Mutating a minibinder against a bacterial carbohydrate-binding protein

The target is a bacterial carbohydrate-binding protein.

Target sequence: MRKKLIARDMKAESDNEESWLDLENLVQVEMSSEDEAYPIESALAAGTGPGWRAAEAGEQTLRLLFDQPQRIELIRLLFQVDDQERTQQFTLRWSPDGGATYHEIARQQYNFSAPDATQELETFRVDFDGVTALELQIIPDISGGNARASLARWAVA

Starting binder: LKKERTYIALIKDEETGEITEQTVTATPDEDDRIEFTSKSGIKMDVKAHKSKKQKAWQSHPGPDGEFKEWAHVWYDPNDEEDEQ

Predicted structure:
Amino acid sequence: MRKKLIARDMKAESDNEESWLDLENLVQVEMSSEDEAYPIESALAAGTGPGWRAAEAGEQTLRLLFDQPQRIELIRLLFQVDDQERTQQFTLRWSPDGGATYHEIARQQYNFSAPDATQELETFRVDFDGVTALELQIIPDISGGNARASLARWAVA
Amino acid sequence: LKKERTYIALIKDEETGEITEQTVTATPDEDDRIEFTSKSGIKMDVKAHKSKKQKAWQSHPGPDGEFKEWAHVWYDPNDEEDEQ
């Protein structure tokens, strides 16, 4: 057999073998704003639509607060931006103590410029135990302006 | 893993904004990330890009845990390895 189409046995469709955490059932989410047409669930569930979008311009914060401490070895972020040329910055952090302190995982800037650069896919391979929270801070345009932040995918394993 | 490749790393000092350039030879991992040490001694783990035009800066902590440098790493797609 065959056939099918995609013979993913070789890398096991990382989604199927490592099992991305079922975040919707494991976390409470804090966020600074949400466009009702682009809810956070759309960014947390595998294979869903356009993701989360802020209702407000400027800097946004998203937090995943785990009900139980997690061991985390993989974090994936997908940004899709095709409006105006802009430099977006994000900072990713984790907390072992319920948000009392955070450790920075990464702080990164990316220049979006349609049509050539409209997607930023980041994978962070980590080795954290006892993670109680993850925080994503997004500055959608470091030059200022009225851009609204968006996040197409946030996956954790 | 992929083959060893030569990269250009642009290093920006967080405090002064000064940008310096460093050539790095490294073998990327499966996510196109490389590890190297900047000339100032900061250990870096960054995703490399095929084009200088896509500036993707990552910050990196110094020995005291304070973030001291940003890195943008790229390689010339016209040269050695194919674009697979």
């Amino acid at each position: 057999m065959r056939k099918k189409l995609i013979a993913r046995d070789m890398k096991a469709e990382s989604d199927n073998e490592e099992s991305w955490l079922d975040l919707e059932n494991l976390v409470q989410v804090e966020m600074s704003s949400e466009d009702e047409a682009y809810p956070i669930e759309s960014a947390l569930a595998a294979g869903t639509g356009p993701g989360w979008r802020a209702a407000e311009a400027g800097e946004q914060t998203l937090r995943l607060l785990f009900d139980q401490p997690q061991r985390i070895e993989l974090i994936r972020l997908l940004f899709q931006v095709d409006d105006q040329e802009r430099t977006q910055q994000f900072t990713l952090r984790w907390s072992p103590d319920g948000g009392a302190t955070y450790h920075e995982i990464a702080r990164q800037q990316y220049n979006f410029s349609a049509p050539d650069a409209t997607q930023e896919l980041e994978t962070f391979r980590v080795d954290f135990d006892g993670v109680t929270a993850l925080e994503l801070q997004i500055i959608p345009d470091i030059s200022g302006g009225n851009a609204r932040a968006s996040l197409a995918r946030w996956a954790v394993a | 893993l992929k083959k060893e490749r030569t990269y250009i790393a642009l290093i920006k000092d967080e405090e002064t904004g000064e940008i310096t350039e460093q050539t790095v030879t490294a073998t990327p991992d499966e996510d196109d990330r490389i590890e190297f040490t900047s000339k100032s001694g900061i250990k870096m783990d960054v995703k490399a890009h095929k084009s200088k035009k896509q500036k993707a800066w990552q910050s990196h902590p110094g020995p005291d845990g304070e973030f001291k440098e940003w890195a943008h790493v790229w390689y010339d797609p016209n040269d050695e390895e194919d674009e697979q």

All structures and outcomes here come from computational prediction, not from measurement.

Q: Are glutamate in place of the binder's Asp31 and tyrosine in place of its His49 likely to hurt the interaction?

A: No, they are predicted to help, and this mutant becomes the incumbent, the design that further mutations build on. The longer Glu31 keeps the salt bridge to target Arg125 and also reaches Thr123. His49 had no steady partner, whereas Tyr49 rests against target Tyr110 and hydrogen-bonds to Glu122. Either mutation could account for the gain.

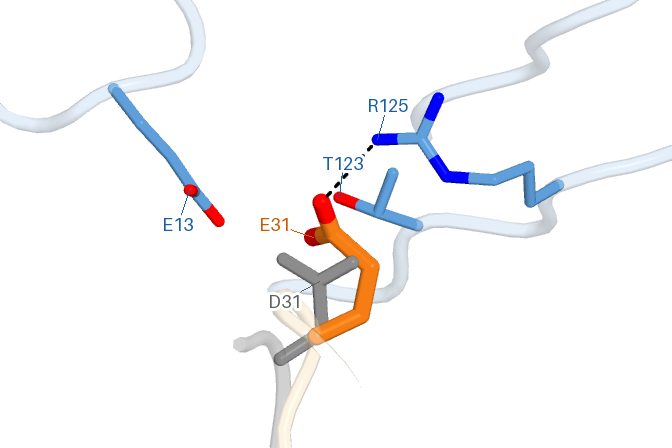
Glutamate in place of Asp31 near target Glu13, Thr123 and Arg125, with the old side chain gray, the new one orange and target residues blue. In every panel, a dashed line is a polar contact in that particular model; the text goes by what most predictions agree on, which may be fewer bonds.

Q: True or false: alanine in place of Ser59 weakens the binder.

A: False, predicted binding strengthens, and Ala59 is kept. Both residues touch target Arg107 and form a backbone hydrogen bond with it, while binder Trp70 loses contact with target Gln108. The hydroxyl seems dispensable, but the contacts do not explain the gain.

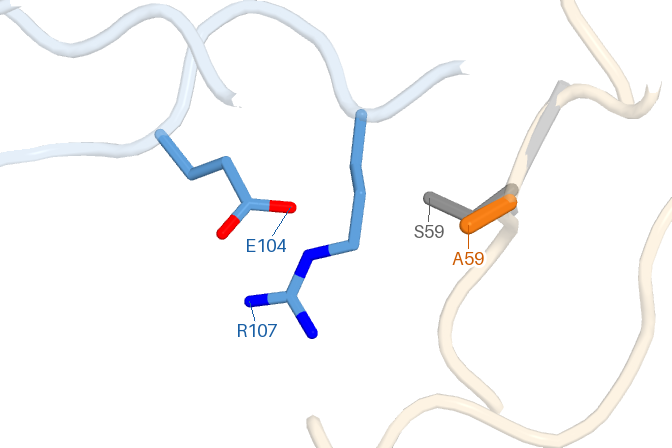
Alanine in place of Ser59, beside target Glu104 and Arg107.

Q: Could threonine in place of His60 give the binder a tighter hold?

A: Yes, the modelled hold is tighter, and Thr60 joins the incumbent. Neither residue steadily touches the target, so the benefit may come from how the loop settles. Binder Pro61 now meets target Glu104 and Ile105, and binder Phe67 reaches target Ala106, although Ala59 eases away from target Arg107.

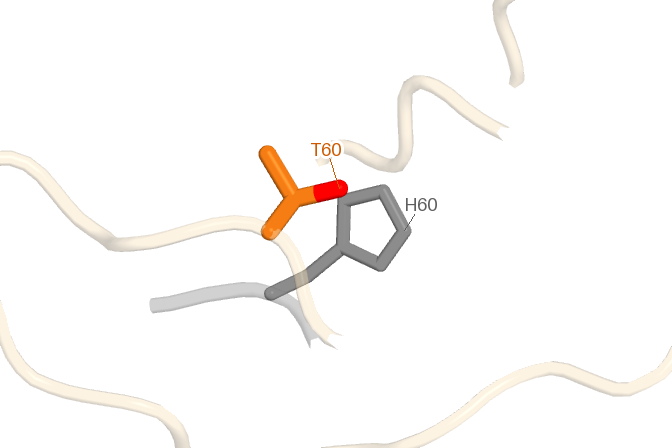
Threonine in place of His60, with the old binder laid over the new pose and no target residue near enough to draw.

Q: What would you expect from serine in place of Ala59 and valine in place of Phe67?

A: Expect much weaker binding, so the incumbent stays. Ser59 preserves the backbone bond to target Arg107. The binder's Phe67, however, spanned target Glu104, Ala106 and Arg107, and the smaller valine reaches only Arg107. The lost coverage and the returning serine may both contribute.

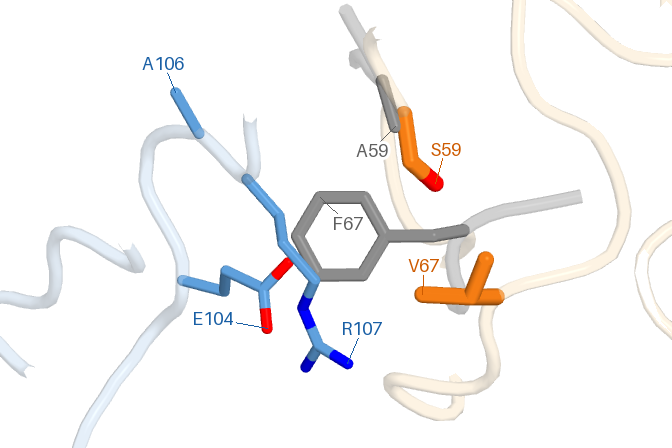
Valine in place of Phe67 and serine in place of Ala59, with target Glu104, Ala106 and Arg107.

Q: Would threonine in place of Ala59, together with aspartate in place of Gly65, hurt the interaction?

A: Yes, the predicted damage is large, and neither is kept. Thr59 retains the backbone bond and adds packing against target Arg107, but binder Phe67 loses target Ala106. Gly65 grazed target Glu104, while Asp65 finds no lasting partner. A branched side chain may crowd the strand, or the loop may need glycine's flexibility.

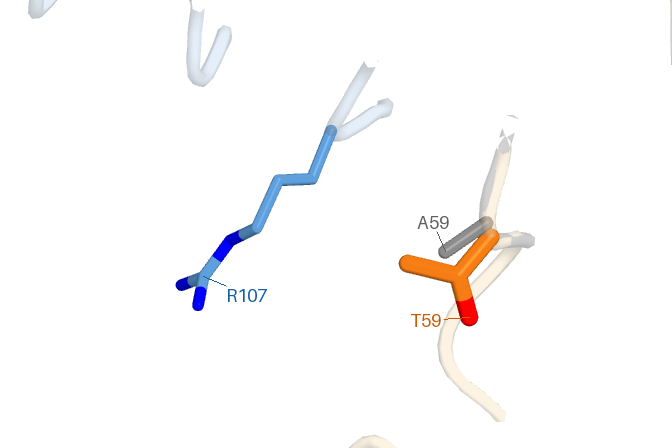
Threonine in place of Ala59, next to target Arg107.

Q: True or false: histidine in place of Ala56 makes a weaker binder.

A: True, it is computed to be far weaker and is dropped. Histidine keeps alanine's contact with target Tyr110, and also touches Asn111 and bonds to its backbone. Yet binder Lys55 loses its backbone bond to target Asn111, and binder Tyr49 and Glu30 lose their links to target Glu122 and Arg125. The ring probably displaces its neighbours.

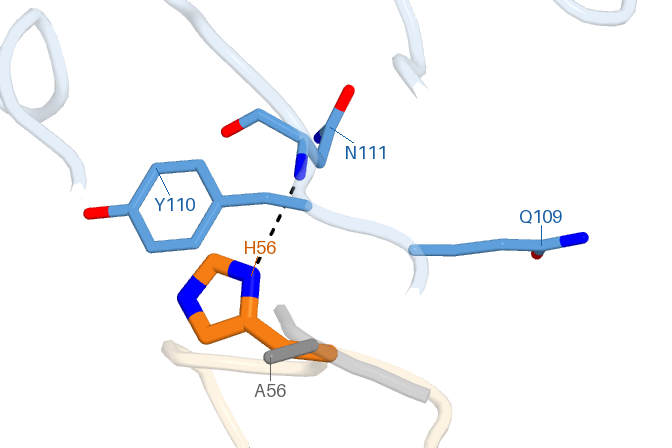
Histidine in place of Ala56, with target Gln109, Tyr110 and Asn111.

Q: Could valine in place of Phe67, on its own, tighten the hold?

A: No, the predicted hold is looser, so Phe67 stays. Valine only brushes target Arg107, where the ring covered Glu104 and Ala106 as well, and binder Pro61 slips off target Ile105. The loss is smaller than when Ser59 came with it, suggesting that serine carries its own cost.

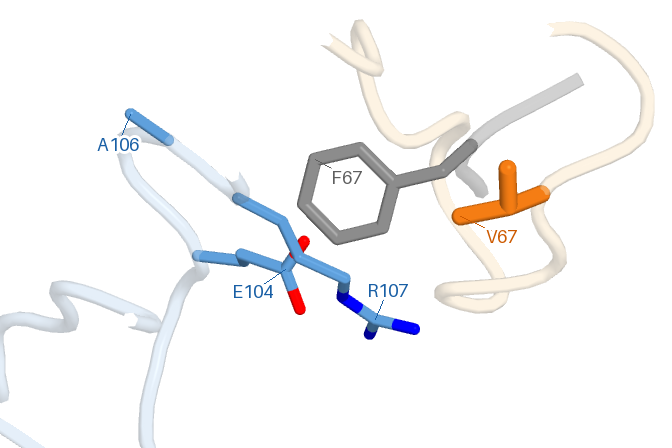
Valine in place of Phe67, facing target Glu104, Ala106 and Arg107.

Q: What should happen with tryptophan in place of Phe67?

A: Expect far weaker binding, which leaves the incumbent unchanged. Tryptophan lies against target Glu104, Ala106 and Arg107 just as phenylalanine does, so the contacts offer no explanation. Perhaps the larger ring fits this surface less comfortably.

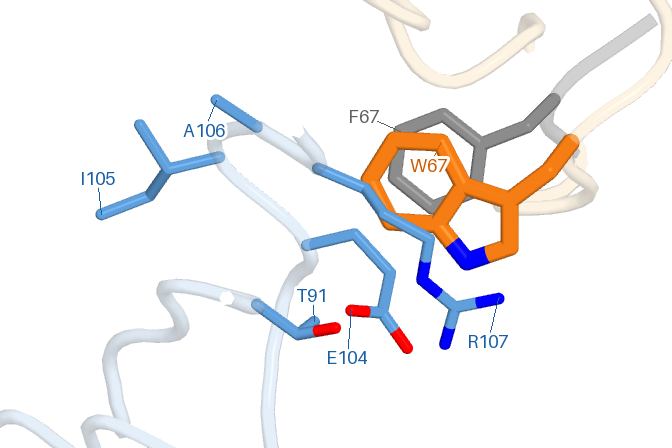
Tryptophan in place of Phe67, among target Thr91, Glu104, Ile105, Ala106 and Arg107.

Q: Are leucine in place of Gln54 and tyrosine in place of Ala56 likely to do harm?

A: Yes, predicted binding falls sharply, and both are discarded. In the incumbent, Ala56 sits against target Tyr110 and Gln54 skims it. The mutant cannot be placed reliably on the target, so its contacts are unknown. Crowding at position 56 would fit the histidine result, but leucine may share the blame.

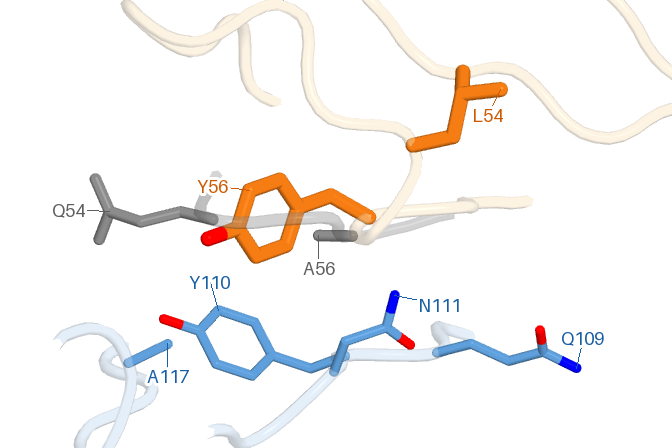
Tyrosine in place of Ala56 and leucine in place of Gln54, with target Gln109, Tyr110, Asn111 and Ala117.

Q: True or false: glutamine in place of Lys55 weakens the binder.

A: False, its predicted binding barely shifts, and the incumbent keeps lysine. Both residues pair with target Asn111 through backbone atoms, which probably explains why this side-chain swap matters so little.

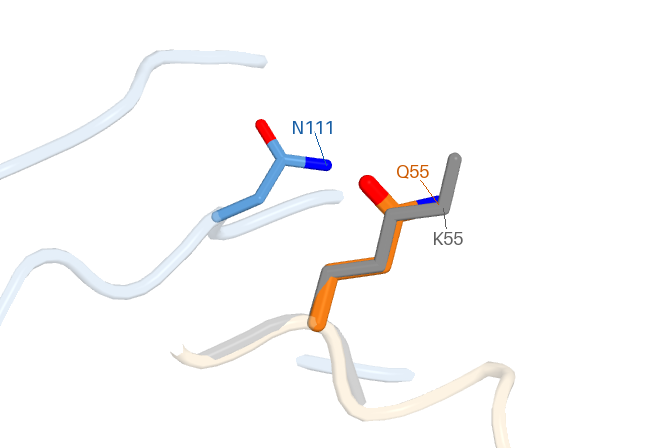
Glutamine in place of Lys55, beside target Asn111.

Q: Could glutamate in place of Arg33 give a firmer grip?

A: No, the modelled grip is much looser, and Arg33 remains. Arginine lies against target Phe124, whereas glutamate only grazes Thr123. Binder Pro61 also loses target Glu104 and Ile105, and binder Phe67 loses target Ala106. Arginine's long, positive side chain plausibly suits an aromatic neighbour better than a shorter, negative one.

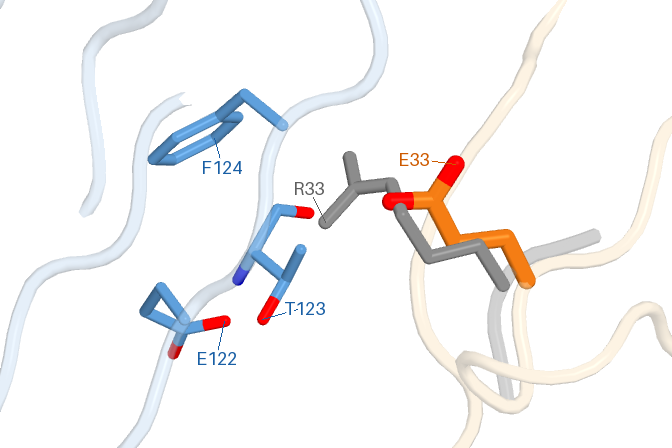
Glutamate in place of Arg33, near target Glu122, Thr123 and Phe124.

Q: What would you expect from serine in place of Glu31 and aspartate in place of Phe67?

A: Expect weaker binding, so neither carries forward. Ser31 gives up glutamate's salt bridges to target Arg76 and Arg125 and its hydrogen bond to Thr123. Asp67 trades the ring's packing for a salt bridge to target Arg107, but brings its negative charge close to target Glu104. The new bridge apparently cannot cover these costs.

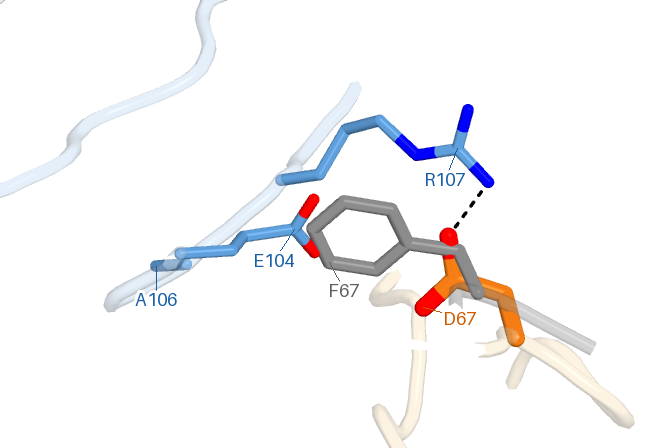
Aspartate in place of Phe67, with target Glu104, Ala106 and Arg107.

Q: Is valine in place of Thr27 likely to hurt the interaction?

A: No, it is predicted to help, and this mutant becomes the incumbent. The mutation exchanges a hydroxyl for a methyl group in a binder loop. Neither residue has a lasting contact with the target, so any effect is presumably indirect, and the contacts leave it unexplained.

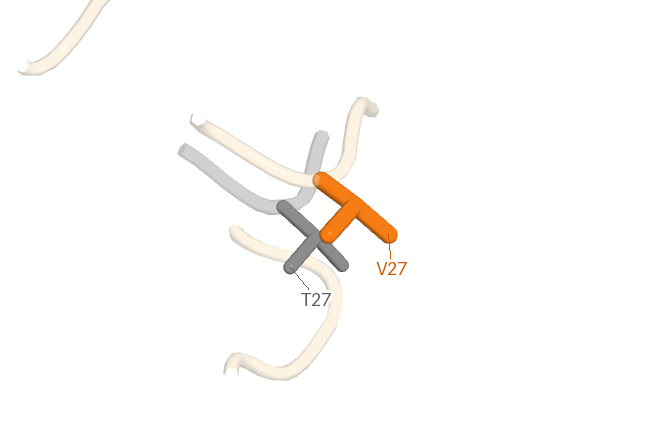
Valine in place of Thr27, with no target residue close enough to show.

Q: True or false: aspartate in place of Glu31 plus alanine in place of Phe67 makes a weaker binder.

A: True, predicted binding weakens, and the incumbent stands. Asp31 forms salt bridges with target Arg76 and Arg125 and still touches Thr123, though without glutamate's hydrogen bond. Ala67 hardly reaches target Arg107 and leaves Glu104 and Ala106 behind. The missing ring is a likely cause, but this pair does not isolate it.

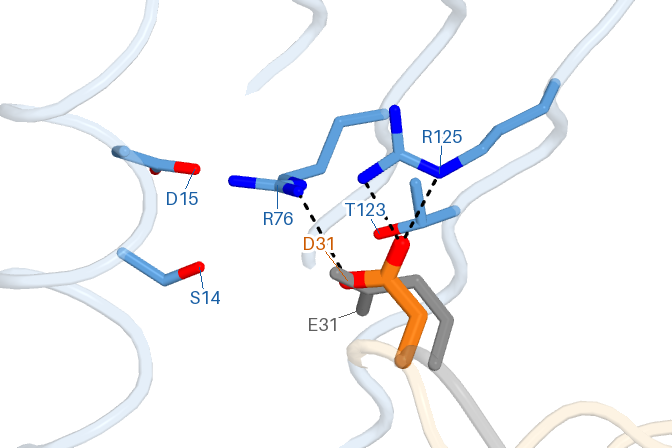
Aspartate in place of Glu31, among target Ser14, Asp15, Arg76, Thr123 and Arg125.

Q: Could tyrosine in place of Lys47 and glycine in place of Gln58 tighten the hold?

A: No, the computed hold stays similar, and neither is adopted. Tyr47 loses lysine's hydrogen bond to the backbone of target Leu121, Gly58 gives up most of the contact with target Gln108, and binder Tyr49 loses its bonds to target Gln108 and Glu122. New hydrogen bonds from binder Gln54 to target Tyr110 and Asn111 may compensate.

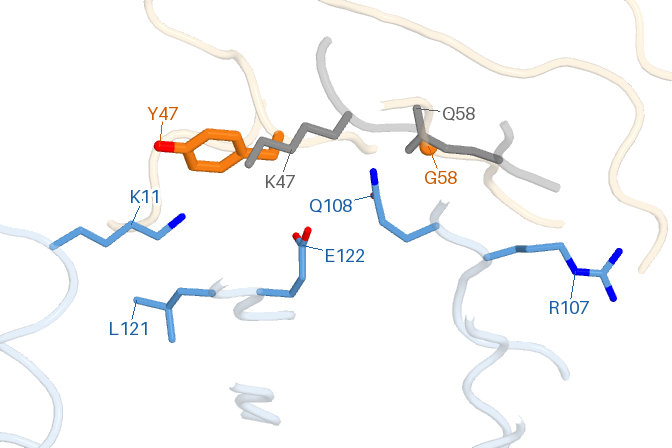
Tyrosine in place of Lys47 and glycine in place of Gln58, with target Lys11, Arg107, Gln108, Leu121 and Glu122.

Q: What should happen with leucine in place of Ala56?

A: Expect much weaker binding, so alanine stays. Leucine touches target Gln109 as well as Tyr110, but binder Tyr49 loses its hold on target Tyr110 and Gln108, and binder Glu31 loses its bridge to target Arg76. As with histidine, extra bulk seems to gain local contact at the expense of the surrounding interface.

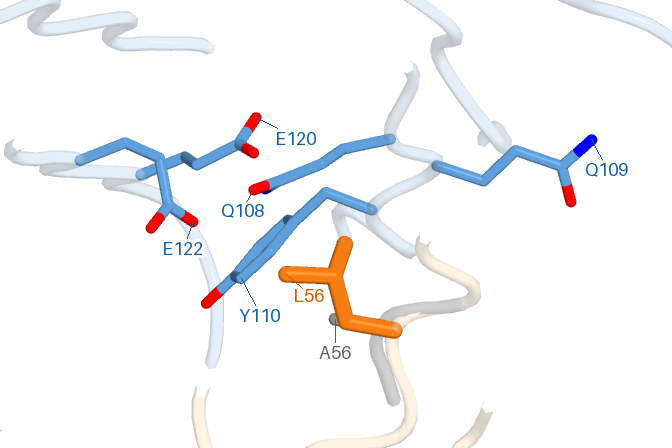
Leucine in place of Ala56, near target Gln108, Gln109, Tyr110, Glu120 and Glu122.

Q: Would isoleucine in place of Ala59 hurt the interaction?

A: Yes, it is predicted to hurt and is not kept. Isoleucine preserves the backbone bond to target Arg107 and presses against that residue, but binder Phe67 loses target Ala106 and binder Trp70 loses target Gln108. A larger side chain may keep these rings from settling.

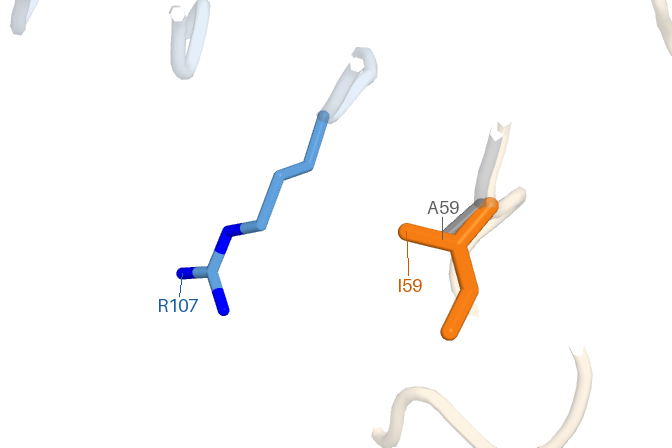
Isoleucine in place of Ala59, against target Arg107.

Q: True or false: valine in place of Arg33 with isoleucine in place of Phe67 weakens the binder.

A: True, modelled binding is far weaker, and the mutant is set aside. Val33 loses arginine's contact with target Phe124, and Ile67 merely skims target Glu104 and Arg107 where phenylalanine lay snugly. Either loss could matter, and hydrophobicity alone seems a poor substitute for reach and shape.

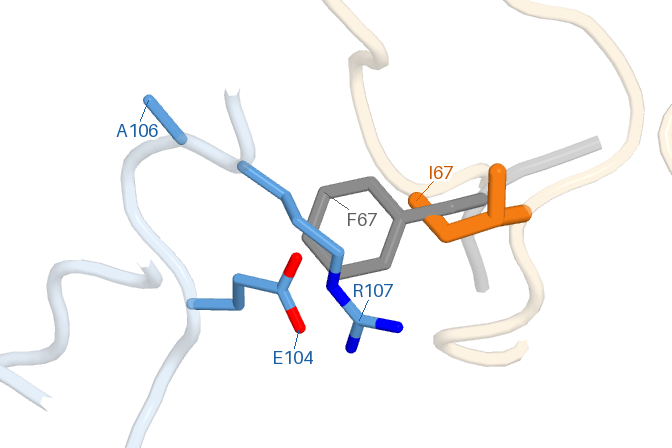
Isoleucine in place of Phe67, with target Glu104, Ala106 and Arg107.

The best design overall carries Val27, Glu31, Tyr49, Ala59 and Thr60. It is predicted to bind far better than the starting binder, and its interface is modelled with confidence.

Final binder: LKKERTYIALIKDEETGEITEQTVTAVPDEEDRIEFTSKSGIKMDVKAYKSKKQKAWQATPGPDGEFKEWAHVWYDPNDEEDEQ

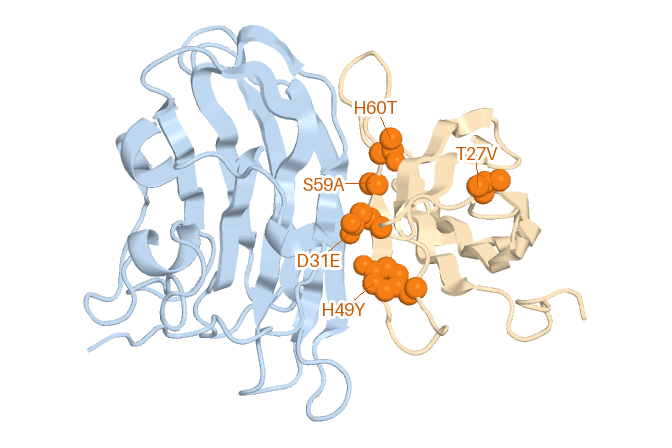
The final complex, with the target pale blue, the binder pale orange and side chains that differ from the start as orange spheres.

The predictions favor a binder that pairs with the target's strand, backbone to backbone, through binder Lys55, Trp57 and Ala59 opposite target Asn111, Gln109 and Arg107. Alanine fares best of the residues tried at binder positions 56 and 59, probably because it leaves room for the aromatic side chains nearby. Of these, Tyr49 meets target Tyr110, Trp70 lies across target Arg107 to Gln109, and Phe67 covers target Glu104, Ala106 and Arg107.

The favored design also places binder Arg33 against target Phe124 and an acidic Glu31 beside target Arg76 and Thr123, although the benefits of Glu31 and Tyr49 are not separated. Binder Val27 and Thr60 help without steady target contact, while positions 47, 55 and 58 tolerate the changes tried. The predictions argue against adding bulk at 56 or 59, reversing the charge at 33, and exchanging Phe67 for either a smaller side chain or tryptophan.